# Minibinder replacements against an ECF sigma-70 factor

The target was an RNA polymerase sigma-70 factor (ECF subfamily) from Chitinophagaceae.

Target sequence: MSIDQTYTDKALLQQIADGDEQAFAQLYRHYVPRLEPFIRSITKNESLVTEVIQETFTRLWISREKLTDVEFPQTYIYRTASYVTFHYLRRQTKGQQIIAQLEQTAPGSQNEIQELLTLRDLEKTIQEAIGRLTPAQQKIFRMSRVDGLKIPEIAAQLNISPNTVKNTLVASLKSIRESAEKAGFTISILLCWIFL

Starting binder sequence: SLMGKMAAGELTPEDREELRRRAARKYGDKAGDLFYAVVSAESFEDELDAAVDFVDYLDEKGLASESDLSLARRYIRIQRRYF

Predicted starting complex, target first:
Amino acid sequence: MSIDQTYTDKALLQQIADGDEQAFAQLYRHYVPRLEPFIRSITKNESLVTEVIQETFTRLWISREKLTDVEFPQTYIYRTASYVTFHYLRRQTKGQQIIAQLEQTAPGSQNEIQELLTLRDLEKTIQEAIGRLTPAQQKIFRMSRVDGLKIPEIAAQLNISPNTVKNTLVASLKSIRESAEKAGFTISILLCWIFL
Amino acid sequence: SLMGKMAAGELTPEDREELRRRAARKYGDKAGDLFYAVVSAESFEDELDAAVDFVDYLDEKGLASESDLSLARRYIRIQRRYF
């Protein structure tokens, strides 16, 4: 059974801020498997993945006193990794092409490119949560949220009760929302972060 | 912290009023009231509708940068599509 990762991560960050090397190693072991596919999807370069991870955790350790103020550990760690990723991409010819492509979709400063990578992290979180749904849940979810069908229409097409459709959809949406909330992606938090 | 309480679903009425005041100090009383509607919404649909109203108001009055408005609208679109 999974422990509430946000609570565990916050406790680890507090211990790391106090210089606890074992807590740091625990955070490292938890986040490396999550960060590797994220960095790989951006850089398409295995040797760069290793360098970004090492630099990311070096920065986290060096500035560890600041970790007591971190409200959303996963978002903070991914943002740090994003910043380091762009630092390394700017030093490579192919990386400059990747940055230029990202700038075409969000012209402006480095901060805007980092914000697009945060959106990519939200979309990845959502897709992983969708992948954990049962086939029946996925079908009802797509009929509702992709095809735009109303509950009675879904019930008629699947030859099941409208209550079954409703309960399945509510459970599916709740599961997806909970995954995003644990990662700090509720709309109210995102608006606070952007504007306040 | 207010953001920690928000993530845990533990905002009190006083916490929501403080968030209203922060938005009002930065963007004016109407923006404060609109943000209050976001943090006080009782359903996901009401929360999204309130978020759209808040972002549209900031845009209409020229109170926020284009990059901030664009980012917020992208988050709203993603959540409307998938949640």

All structures and effects below were computed, and none was confirmed by experiment.

## Around the target's C-terminal end

The first design made the replacement A23->K in binder helix 2. Of this variant and the baseline (the best design so far, here the starting binder), the baseline was the better predicted binder. The small alanine had rested against target L196, whereas the lysine variant had no reliable pose. A long, charged side chain probably suited this nonpolar spot poorly.

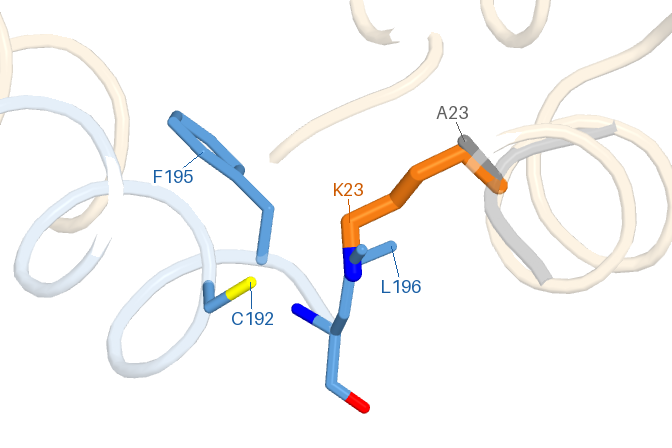
A23->K laid onto the baseline pose near target C192, F195 and L196, with the old side chain gray, the new one orange and target residues blue. Only one of the repeated predictions is pictured each time, with dashes for its possible hydrogen bonds; the text follows the consensus of the predictions, so the two can differ.

Predicted binding after A51->H, in binder helix 4, was weaker. The alanine had only grazed target I187 and L191, and with histidine the complex could not be modelled with confidence. The gap may have been too narrow or too hydrophobic for a polar ring.

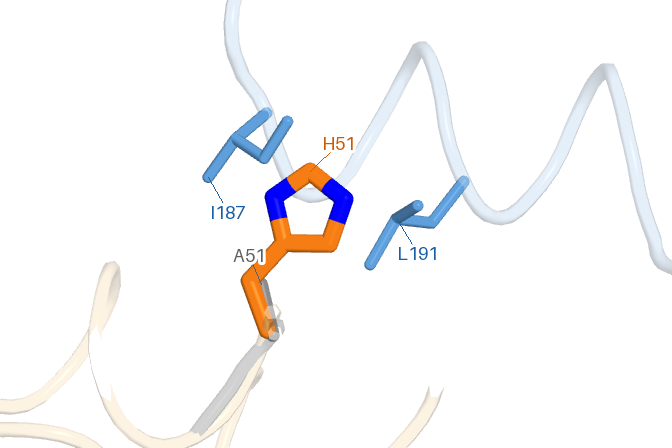
A51->H laid onto the baseline pose near target I187 and L191.

For the design combining A23->R with the loop replacement A64->G, the computed result was a loss relative to the baseline. The alanines had touched target L196 and F195, respectively, and the variant found no dependable placement. Arginine may have repeated lysine's problem, but glycine also removed a methyl group and could have loosened the loop.

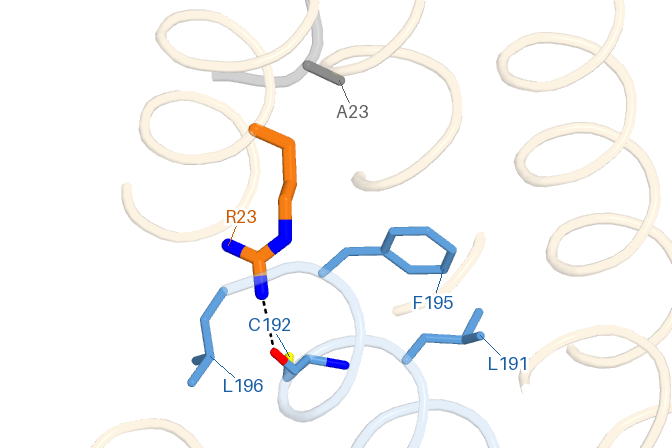
A23->R near target L191, C192, F195 and L196.

## Helix 5 and the contacts from helices 2 to 4

After Q79->W, in helix 5, the binder was predicted to bind more tightly. Glutamine had lain against target I187 and hydrogen-bonded to the backbone of target F185. Tryptophan kept that bond and spread over target L122, I126, A180 and F185, while binder F83 traded target I126 and A180 for L173. The large ring apparently filled a hydrophobic hollow, and this design became the baseline.

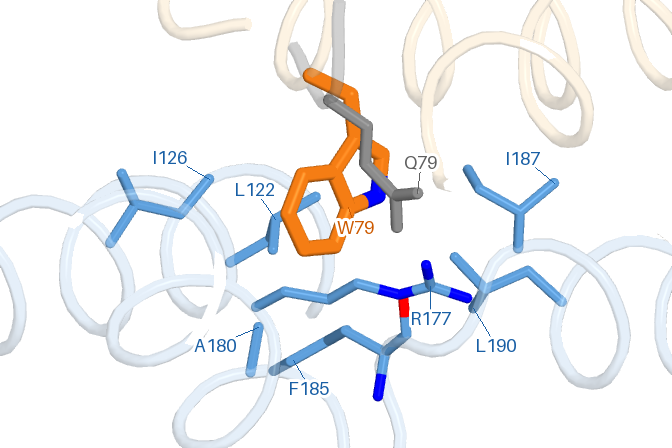
Q79->W among target L122, I126, A180, F185 and I187.

Engineered into that baseline, Y27->W and W79->N greatly loosened predicted binding. Binder Y27, in helix 2, had covered target F195 and L196 and hydrogen-bonded to the F195 backbone. The variant gave no trustworthy pose. Losing the tyrosine hydroxyl could have mattered, as could emptying the hollow that W79 had filled.

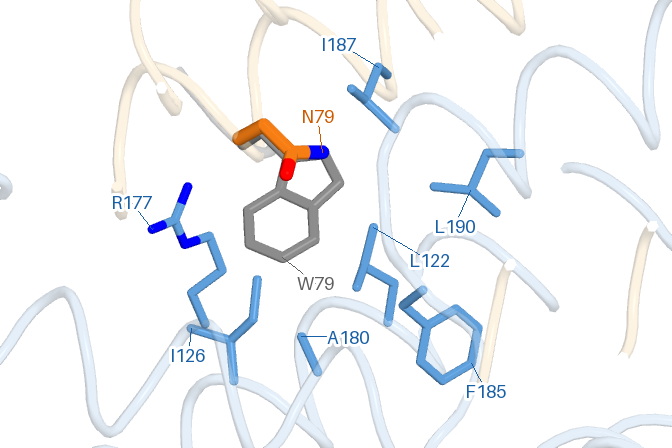
W79->N among target L122, I126, A180, F185 and I187.

With L19->W and V39->I in place, modelled binding rose. In helix 2, leucine had scarcely reached target C192 and L196, but tryptophan settled against both. In helix 3, isoleucine only brushed target S188, as valine had. Binder L71 also picked up target L119. The contacts pointed to the tryptophan's longer reach, although neither replacement was tried alone. Both were carried forward.

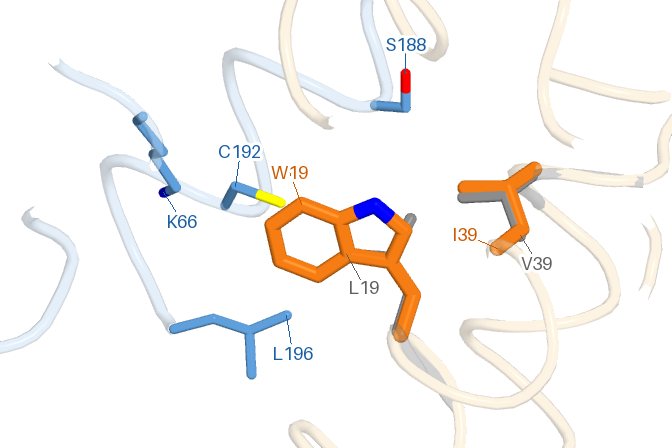
L19->W and V39->I near target S188, C192 and L196, with the old binder laid onto the new pose.

Between the R74->I variant and the baseline, the prediction favored the baseline. Arginine in helix 5 had leaned on target L119, presumably through its long aliphatic stem. The shorter, branched isoleucine made no lasting contact, and binder L71 lost L119 too. Reach seemed to matter more here than hydrophobicity.

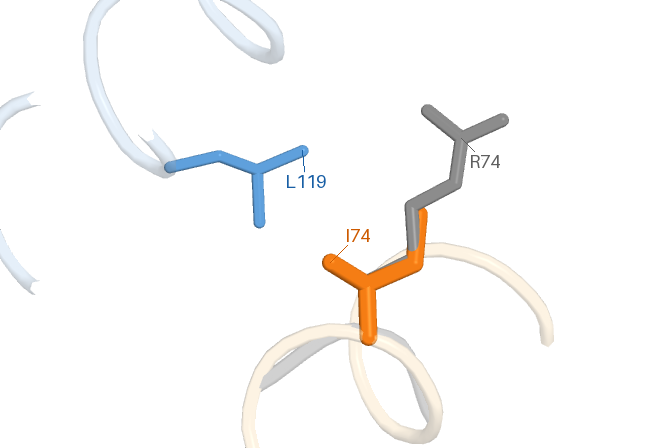
R74->I beside target L119, with the old binder laid onto the new pose.

Computed binding after F44->E and Y75->L was much weaker. In helix 4, glutamate formed a salt bridge with target R177 but gave up phenylalanine's contact with target I187. In helix 5, leucine kept target T118, L119 and L190 but lost L122, F185, I194 and tyrosine's hydrogen bond to T118. The binder also shifted. Removing both aromatic rings probably cost more than the salt bridge returned, though their shares were unclear.

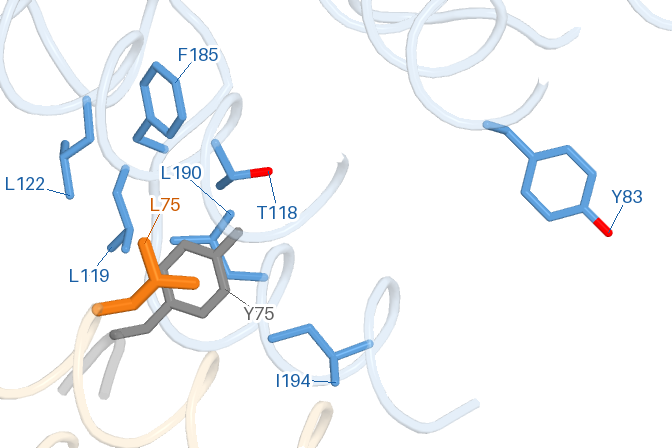
Y75->L among target T118, L119, L122, F185, L190 and I194.

## Helices 1 and 4

For A7->F, in binder helix 1, the predicted result was near parity with the baseline. Alanine had hardly met target I189, while phenylalanine lay against target I42, F86, G184 and I189. However, binder M6 lost target C192 and binder F35 lost target L191, which may have offset the new packing. The replacement was not kept.

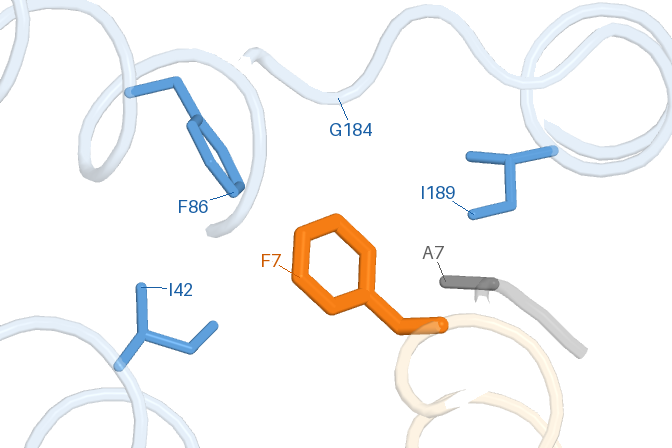
A7->F among target I42, F86, G184 and I189, with the old binder laid onto the new pose.

After E47->L and L58->F, both in helix 4, the binder was expected to bind about as before. Leucine touched target I187 as glutamate had, and phenylalanine took over the contact with target F195. Nearby, binder F54 gained target L191 and L196, while binder Y27 and F35 lost packing on target F195 and L191, respectively. The extra hydrophobic surface seemed only to redistribute contacts, and the baseline stood.

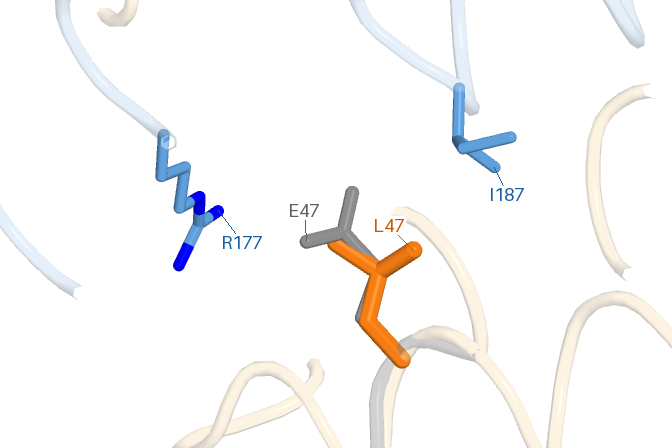
E47->L near target R177 and I187, with the old binder laid onto the new pose.

## The target's L119 and I187 surfaces

Introduced into helix 5, L71->F tightened predicted binding. Leucine had contacted target L119 and I194. Phenylalanine held both and added target E115, T118 and L190, while binder Y75 exchanged target I194 for I187. The broad ring plausibly bridged two target helices better than leucine could. This design became the baseline.

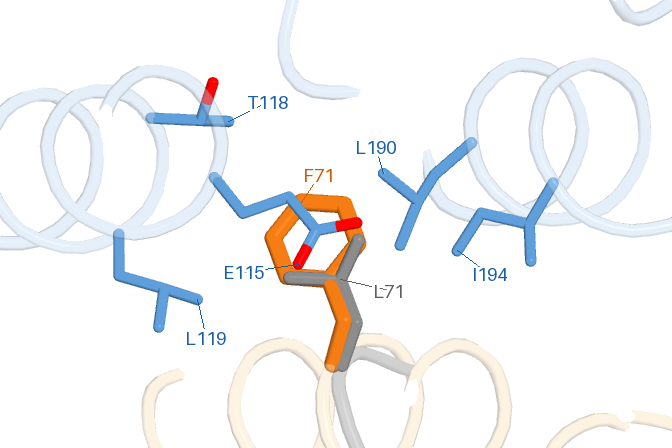
L71->F among target E115, T118, L119, L190 and I194, with the old binder laid onto the new pose.

With F35->R and E47->D in place, computed binding fell sharply. In helix 3, phenylalanine had sat against target L191 and L196. Arginine left both, touching target C192 and hydrogen-bonding to the backbone of target F195. Aspartate kept target I187 and avoided glutamate's close approach to the like-charged target E181. The pose moved, and binder A23 and Y27 lost target L196. Putting a charge into the hydrophobic cluster was the likelier cause, though it was not isolated.

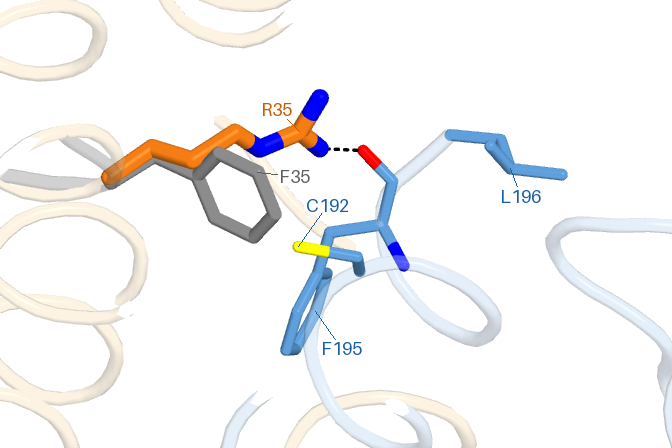
F35->R near target C192, F195 and L196, with the old binder laid onto the new pose.

Of the Y75->V variant and the baseline, the better predicted binder was the baseline. Tyrosine had spanned target T118, L119, L122, F185, I187 and L190, but valine reached only L122 and L190. A new salt bridge between binder E47 and target R177 did not compensate. Like the earlier leucine, valine seemed too small for the site.

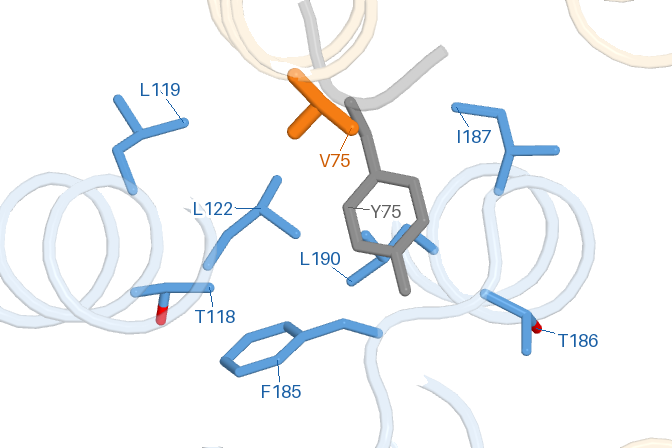
Y75->V among target T118, L119, L122, F185, I187 and L190.

Modelled binding after F44->E alone was weaker. Glutamate again paired with target R177 and lost target I187, while binder V55 and W79 lost target F195 and I126, respectively. This suggested that the ring's packing was worth more than a salt bridge, whose charges must shed water to pair.

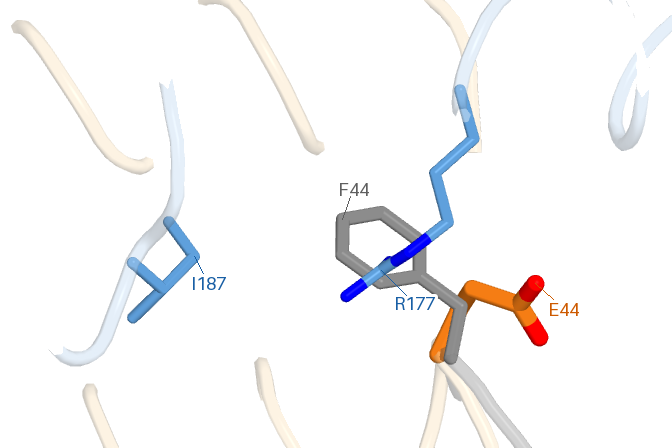
F44->E near target R177 and I187.

## Helices 1 and 5

The computed outcome for M3->F, in helix 1, was about level with the baseline. Methionine had touched target C192, and phenylalanine kept that contact while adding target S82. Meeting a small polar residue probably offered the ring little, and it was not retained.

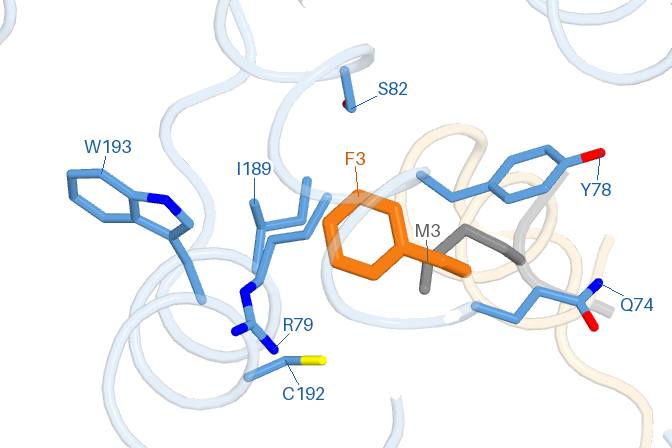
M3->F near target Y78, S82, I189, C192 and W193.

After F71->H, the binder was expected to bind more loosely. Histidine stayed against target E115 and I194 but lost phenylalanine's contacts with target T118, L119 and L190. A smaller, more polar ring apparently covered this largely nonpolar patch less well.

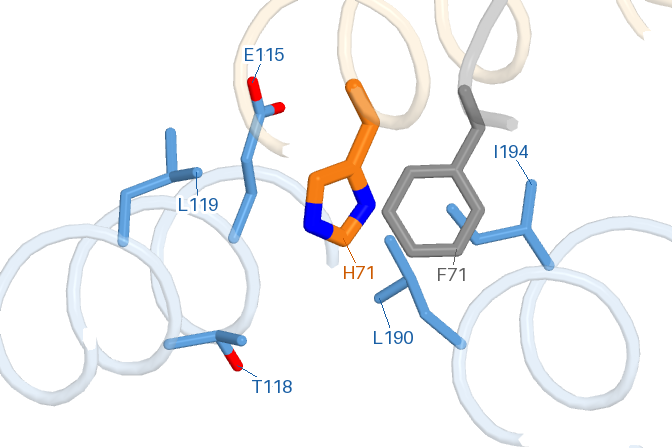
F71->H among target E115, T118, L119, L190 and I194.

Built together into helix 5, L69->K and R74->K roughly preserved predicted binding. K69 lay against target F195 as leucine had, and K74 maintained arginine's contact with target L119. Lysine's long stem could presumably supply the packing while its charge stayed in water. The baseline was unchanged.

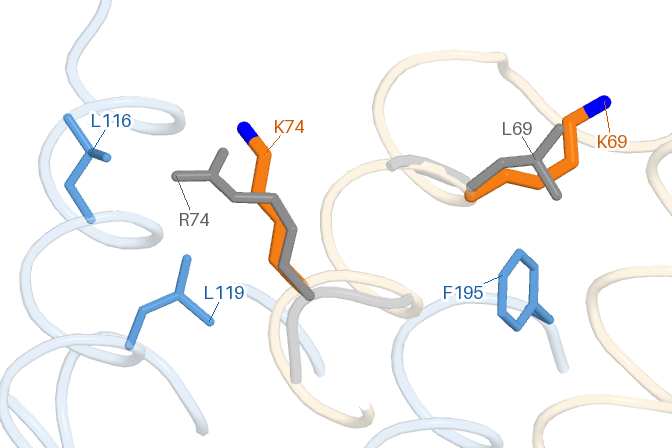
R74->K and L69->K near target L116, L119 and F195.

## The whole interface

The best design overall carried L19->W, V39->I, L71->F and Q79->W. It had a confidently modelled interface and was predicted to bind far better than the starting binder.

Final binder sequence: SLMGKMAAGELTPEDREEWRRRAARKYGDKAGDLFYAVISAESFEDELDAAVDFVDYLDEKGLASESDLSFARRYIRIWRRYF

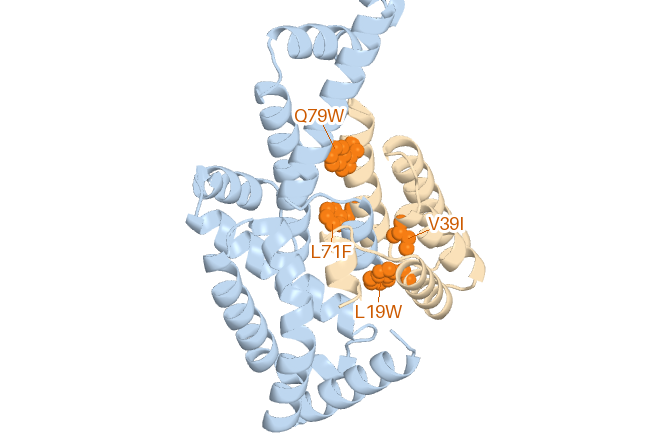
The final complex, with the target pale blue, the binder pale orange and the side chains that differ from the start as orange spheres.

The predictions favored large aromatic side chains along binder helix 5: F71 against target L119, L190 and I194, Y75 across target T118, L122 and F185, and W79 against target L122, I126 and A180. Binder Y82 and F83 extended this face toward target I130 and I176, but were never varied. Position 74 did best with a long side chain, arginine or lysine, that could reach target L119.

Around the target's C-terminal L191, C192, F195 and L196, the favored designs had aromatic W19, Y27 and F35, although these were only changed in paired replacements. Small alanines were preferred at binder positions 23 and 51, and phenylalanine at 44 against target R177 and I187. Extra bulk at binder positions 3 and 7 brought no clear gain.

The predictions argued against shrinking the helix 5 aromatics, placing polar or charged groups in tight nonpolar sites, and trading ring packing for a salt bridge. Above all, they favored covering this target's hydrophobic surface without displacing neighboring contacts.